Interviewer: The binder covers a face of strands and neighbouring loops on the MG10 domain of a bacterial alpha-2-macroglobulin.

The target is: MPELLEDDIRAAGLELRVQRQYYKLTPAEASIEVAGGRGQVLDQRIEKYNREEIPNLGVVESGNLIEIELVIESKNDYEYIVFDDMKAAGCEPVALQSGYGGNEMGAYMELRDESVTFFLTRLARGRHSLSYRLRAEIPGRFSALPTKAAAMYAPELRGNSDELKLRIED

The starting minibinder, 79 residues long, is: GEEEERKPSKALEIFSDSTLVSIIAISVRFIGDGERFLRDHPDASKEYRRQLIKDIKFHKLFIEVLKKALRERERRRRQ

The two are predicted to dock like this:
Amino acid sequence: MPELLEDDIRAAGLELRVQRQYYKLTPAEASIEVAGGRGQVLDQRIEKYNREEIPNLGVVESGNLIEIELVIESKNDYEYIVFDDMKAAGCEPVALQSGYGGNEMGAYMELRDESVTFFLTRLARGRHSLSYRLRAEIPGRFSALPTKAAAMYAPELRGNSDELKLRIED
Amino acid sequence: GEEEERKPSKALEIFSDSTLVSIIAISVRFIGDGERFLRDHPDASKEYRRQLIKDIKFHKLFIEVLKKALRERERRRRQ
């Protein structure tokens, strides 16, 4: 017990594992993609970003765009799973709304001021990914507390990610 | 007997009140979307419809479990 107070919180969970990685996004050259190949233009411009991992105790600048990726590994098929990710306090969500879509797992995302909650009716065995974006705003030193995962009715099915400590500079 | 057999997972104790409220909001939206789907697609696969009905029932019951949990948390803070 005392050892947890001396170090950063570490990931836990046997049946359900959650790994969280923060990435700094930097603009890449924009491009136009043509779907179907018969001269149809799918869209005007598709923004692309380079991703750079932000390590624990990493440094970013105010205004930087950050992507948070949750990699979920599930040992079995499970039902009614919640993932709750507490945002670093110096960051604000970017251009997202609560609802379905924008993720490969079909998770429902509820976006709140201090957290992002994902709900899954079904979680298949295997490896999955969820992501969302923040903008670093307020200079300071912050912790992004671990992502927490739990089954709503399965006994003792839970897991958490590592904590991340982040510094935002002017 | 009716509602006492539905206890929340002990794992839900790791979540804050704000998170429980978020789960309720998710459940309300699921119920609405699910009931609309059942009305709009009466000939959808029998298996899919059966599963969706089961999930809607889960969310309706779970909302009451979460509301009870939130009231109990508030009651305990007042002592």

What does that face offer?

Designer: The target's Tyr80, Val82, Tyr108, Phe119, Met152 and Tyr153 provide nonpolar and aromatic surface, flanked by charges such as Asp84, Glu110 and Arg122. Three binder helices lie against it. All structures and binding changes here are computed, not measured.

Interviewer: Is swapping the binder's Phe15 to Arg and Asp33 to Gly neutral?

Designer: No, it's predicted to be very detrimental, with no reliable pose. Phe15, in the loop after helix one, rests on the target's Val82, Asp84, Lys148 and Ala150. Arginine may suit that ring's seat poorly, though glycine could also loosen helix two.

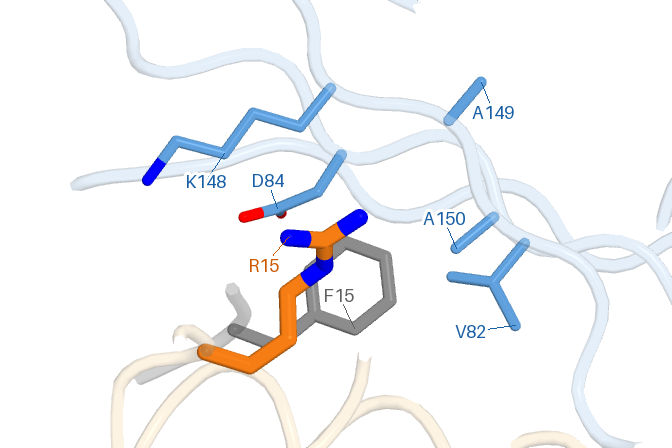
Phe15 to Arg on the earlier pose, old side chain gray and new orange, with target Val82, Asp84, Lys148 and Ala150 in blue. Each close-up shows one of several predicted models, with close polar atoms joined by dashes; the text follows the consensus of the predictions, so the two can differ.

Interviewer: Which way does affinity move with Thr19 to Tyr and Phe62 to Leu?

Designer: Sharply downward in the prediction, with no dependable placement. Helix two's Thr19 hydrogen-bonds to target Asp84, where tyrosine may be too bulky. Helix three's Phe62 lies against target Met152 and Tyr153. Either swap could be responsible.

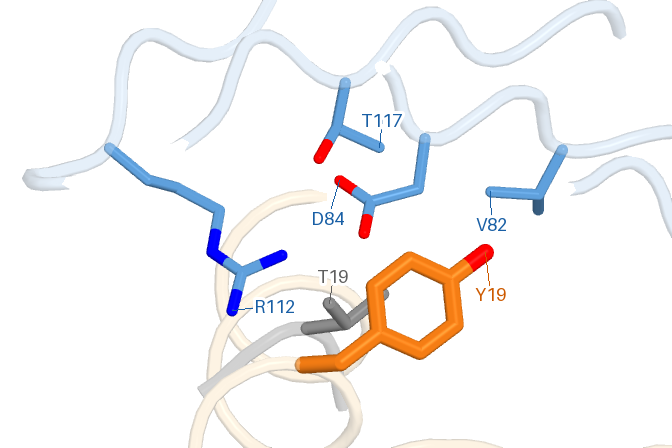
Thr19 to Tyr near target Val82, Asp84, Arg112 and Thr117.

Interviewer: Suppose Ser22 goes to Glu. What happens?

Designer: Predicted binding collapses, and the pose becomes uncertain. This helix-two serine nestles against target Glu110 and Thr117 and hydrogen-bonds to Arg112. Glutamate probably crowds the spot and repels Glu110.

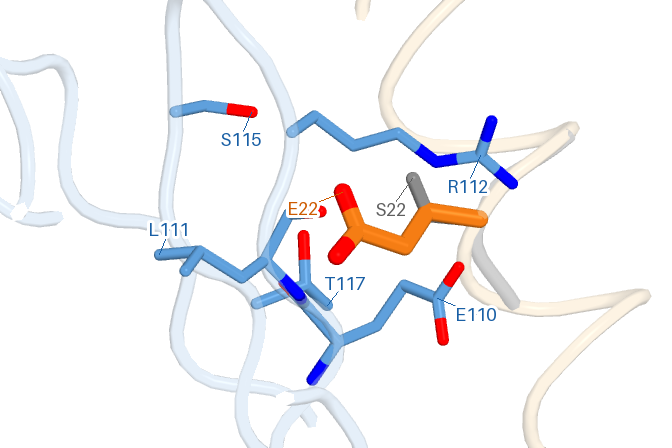
Ser22 to Glu on the earlier pose, near target Glu110, Arg112 and Thr117.

Interviewer: How do Lys7 to Arg and Asp55 to Val change affinity?

Designer: They're expected to lower it greatly, leaving no trustworthy pose. Lys7 only grazes the target, but helix three's Asp55 hydrogen-bonds to target Tyr80 and forms a salt bridge with Arg122. Valine can do neither, making it the likelier cause. The starting design remains the running best.

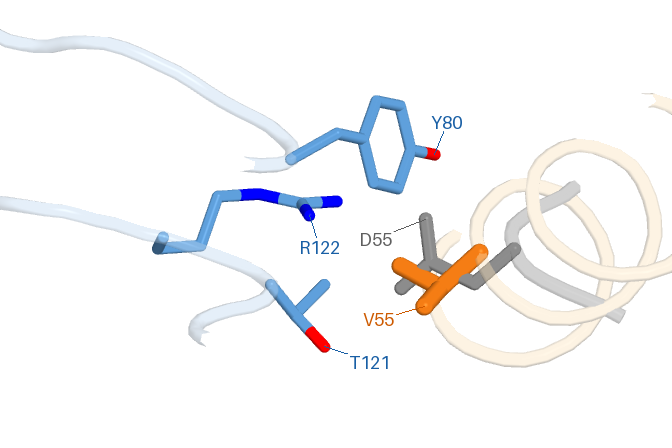
Asp55 to Val on the earlier pose, near target Tyr80, Thr121 and Arg122.

Interviewer: Is Asp33 to Leu with Phe62 to Leu neutral?

Designer: No, it's predicted to be highly beneficial, and becomes the running best. Position 33 skims target Tyr100 either way. Leu62 keeps target Met152 but releases Tyr153, while binder Ala11 and Ile23 gain target Pro155 and Phe119. Perhaps the helices settle better. This also points to Tyr19 as the earlier trouble.

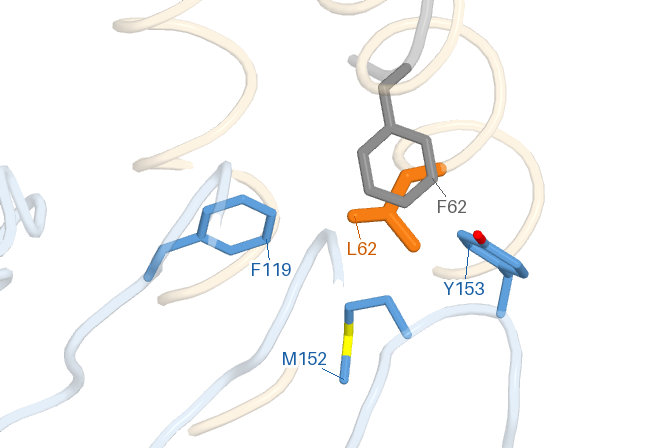
Phe62 to Leu near target Phe119, Met152 and Tyr153.

Interviewer: Where does affinity go with Arg6 to Pro and Phe30 to Leu?

Designer: Nowhere much, as modelled, so the running best stands. Pro6 picks up target Tyr153, and helix two's Leu30 meets target Tyr100, Tyr108 and Phe119, where both old residues did little. But the contacts just gained by Ala11 and Ile23 disappear, possibly cancelling that.

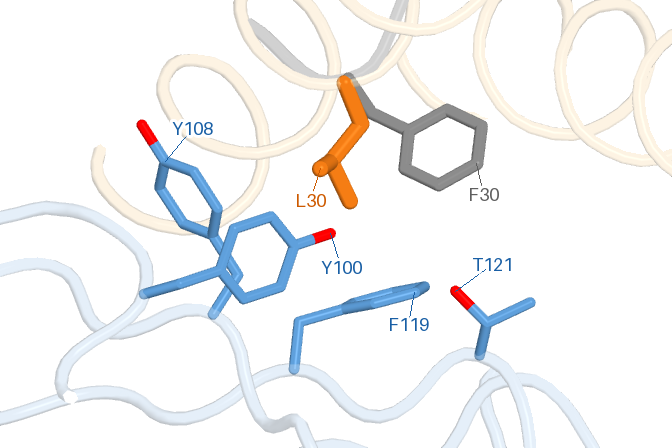
Phe30 to Leu near target Tyr100, Tyr108 and Phe119.

Interviewer: Say Phe58 becomes Ser. What follows?

Designer: Predicted binding decreases, so it isn't kept. In helix three, Phe58 spans target Tyr80, Met152 and Tyr153. Serine retains Tyr80 and gains a backbone hydrogen bond with Tyr153, but seems too small to fill this hydrophobic patch.

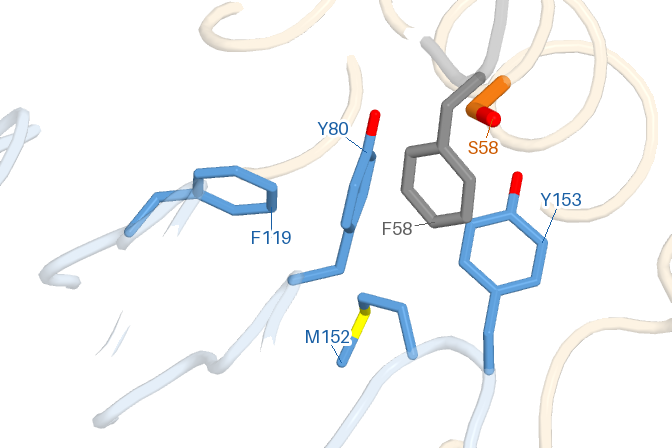
Phe58 to Ser near target Tyr80, Met152 and Tyr153.

Interviewer: What do Ala25 to Arg and Asp55 to Glu do to affinity?

Designer: They probably lower it a lot, and are dropped. Helix two's Arg25 forms a salt bridge with target Glu110, which alanine only brushed. However, Glu55 leaves target Tyr80 and Arg122 for Thr121. The new ion pair apparently can't replace those links.

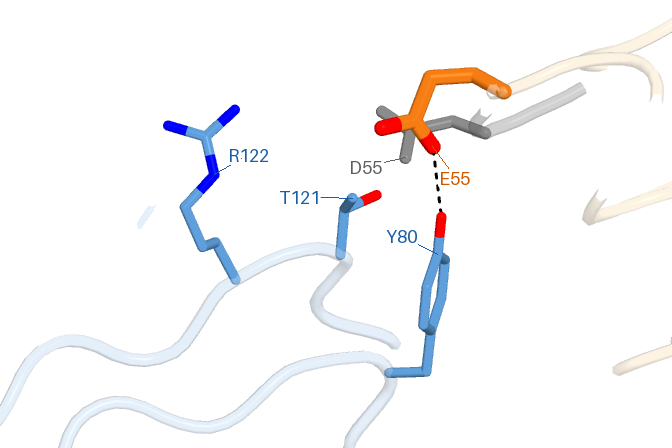
Asp55 to Glu near target Tyr80, Thr121 and Arg122.

Interviewer: Are Ala25 to Asn and Phe30 to His neutral together?

Designer: Yes, roughly neutral in the prediction, and not adopted. Asn25 hydrogen-bonds to target Glu110, and His30 to target Tyr100 while touching Tyr108 and Phe119. Binder Ile23 loses Phe119. The new bonds may merely replace bonds to water.

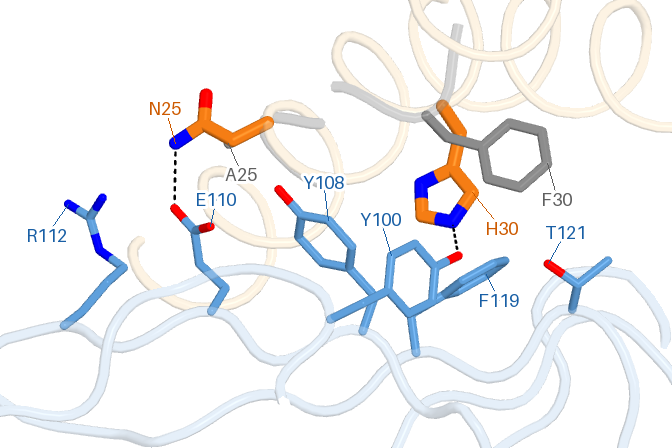
Phe30 to His and Ala25 to Asn near target Tyr100, Tyr108, Glu110 and Phe119.

Interviewer: Which direction does Ala11 to Ser take affinity?

Designer: Upward, as computed, giving a new running best. In helix one, alanine leans on target Pro155, whereas serine hardly reaches it. The contacts don't explain the gain.

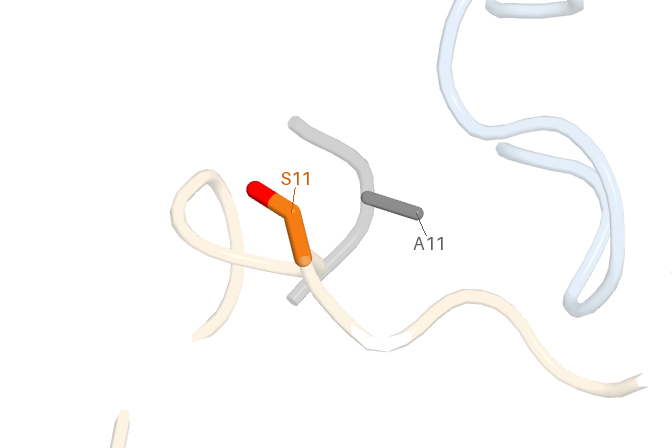
Ala11 to Ser, with the old binder laid onto the new pose and no target residue close enough to draw.

Interviewer: What happens to binding with Ile26 to Met and Arg29 to Phe?

Designer: It's predicted to decrease, so both are left behind. Helix two's Ile26 contacts target Tyr108, Glu110, Thr117 and Phe119; methionine keeps only the aromatics. Phe29 adds target Tyr100 to arginine's Tyr108 contact. Branched isoleucine may fit more snugly, though neither swap is isolated.

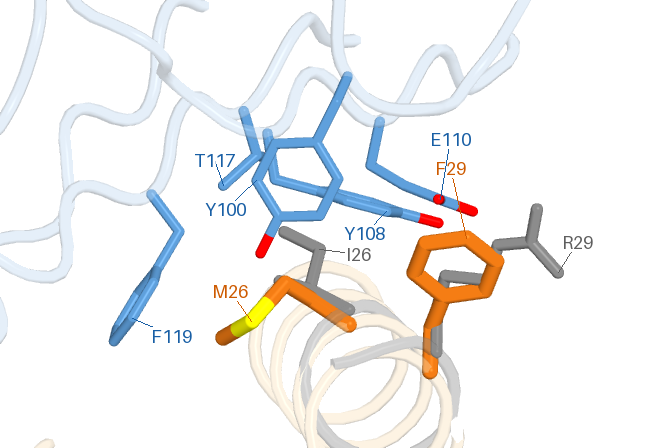
Ile26 to Met and Arg29 to Phe near target Tyr100, Tyr108, Glu110, Thr117 and Phe119.

Interviewer: How do Ser18 to Arg and Leu62 to Thr affect affinity?

Designer: They're expected to cut it severely, and aren't kept. Arg18 pairs with target Glu114, where serine had no stable contact. Thr62 retains target Met152 and hydrogen-bonds to Tyr153, but the binder's salt bridges to target Glu79 vanish. A polar residue may suit position 62 poorly.

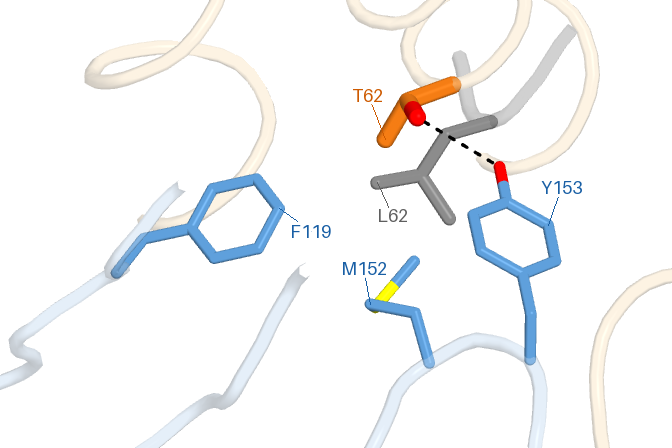
Leu62 to Thr near target Phe119, Met152 and Tyr153.

Interviewer: Is Val21 to Ser with Asp55 to Ser neutral?

Designer: No, it's modelled as very detrimental, and is discarded. Position 21 stays marginal beside target Arg112. Ser55 gives up the salt bridge with target Arg122 and scarcely meets Tyr80, which probably outweighs removing a like charge near target Glu79.

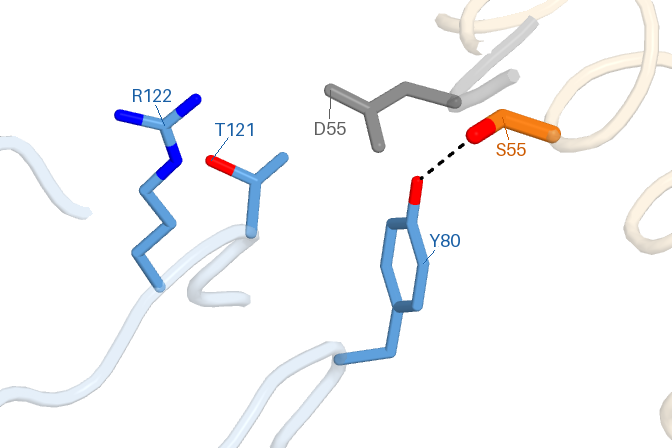
Asp55 to Ser near target Tyr80, Thr121 and Arg122.

Interviewer: Which way do Ile23 to Trp and Ala25 to Tyr move affinity?

Designer: Far downward in the prediction, so the running best holds. Ile23 touches target Val82 and Met152; tryptophan reaches Val82, Asp84, Thr117 and Phe119, while Tyr25 finds no lasting partner. The pose shifts and binder Thr19 loses target Asp84, suggesting the added bulk displaces helix two.

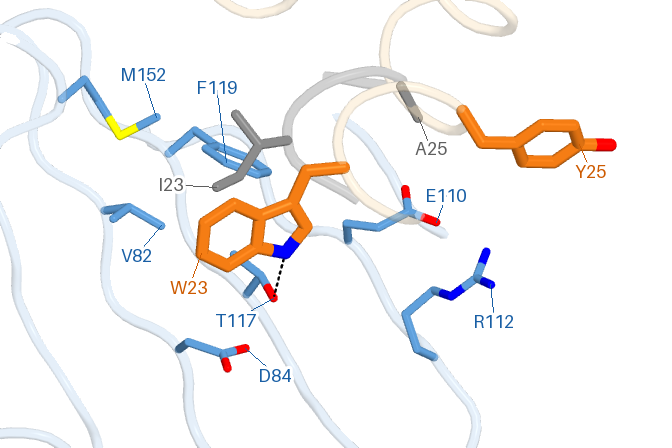
Ile23 to Trp and Ala25 to Tyr near target Val82, Asp84, Glu110, Thr117 and Phe119.

Interviewer: Suppose Pro8 goes to Ile and Leu33 back to Asp. What happens?

Designer: Predicted binding increases, making this the running best. Helix one's Pro8 only skirts target Met152 and Tyr153. Ile8 lies against both and makes a backbone hydrogen bond with Met152, replacing one from binder Ser9; unlike proline, it has an amide hydrogen to offer. Asp33 trades leucine's contact with target Tyr100 for a hydrogen bond to Tyr108. Either could help.

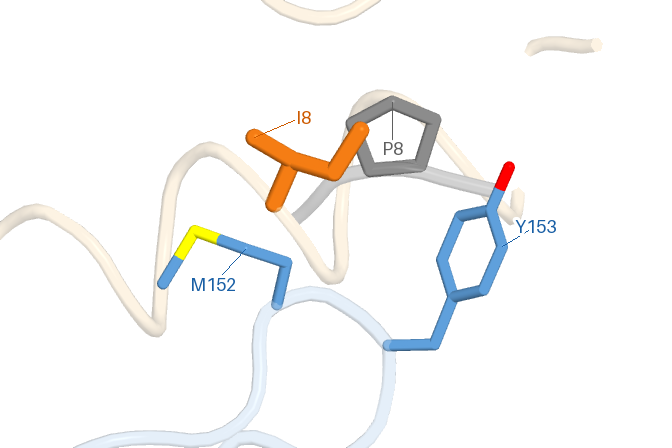
Pro8 to Ile near target Met152 and Tyr153.

Interviewer: How do Asp55 to Glu and Phe58 to Tyr change affinity?

Designer: They probably leave it about unchanged, and aren't carried forward. Glu55 loses target Tyr80 but this time keeps the Arg122 salt bridge, which may explain why it's tolerated. Tyr58 holds target Tyr80 and Tyr153, gaining a backbone hydrogen bond with the latter while losing Phe119 and Met152.

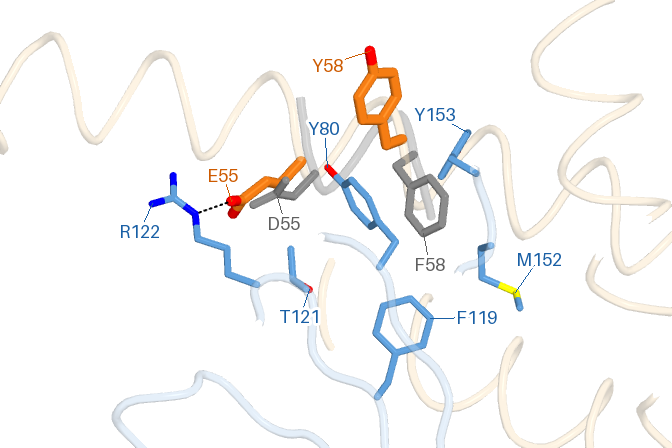
Phe58 to Tyr and Asp55 to Glu near target Tyr80, Arg122, Met152 and Tyr153.

Interviewer: Which design comes out best overall?

Designer: The one carrying Pro8 to Ile, Ala11 to Ser and Phe62 to Leu, with Asp33 restored. It has a confident modelled interface and far better predicted binding than the start.

Its sequence is: GEEEERKISKSLEIFSDSTLVSIIAISVRFIGDGERFLRDHPDASKEYRRQLIKDIKFHKLLIEVLKKALRERERRRRQ

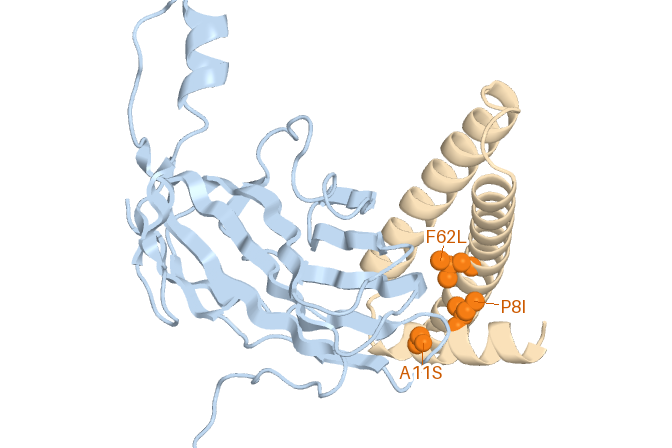
The final complex, target pale blue and binder pale orange, with side chains that differ from the start as orange spheres.

Interviewer: So what does this target want?

Designer: The predictions favor hydrophobic cover for the target's Met152 and Tyr153, from binder Ile8, Leu62 and an aromatic at 58. They favor Phe15 and Ile23 over target Val82, and Ile26 against target Tyr108 and Phe119. On the polar side, they favor serine at binder positions 11 and 22, Thr19 bonded to target Asp84, and an acid at 55 that reaches target Arg122. Position 30 looks tolerant.

They argue against glutamate at 22, serine at 58 and, less certainly because the swaps came in pairs, bulky rings at 19 or 23, threonine at 62 and losing the charge at 55. Extra salt bridges at the edge don't appear to make up for disturbing this core.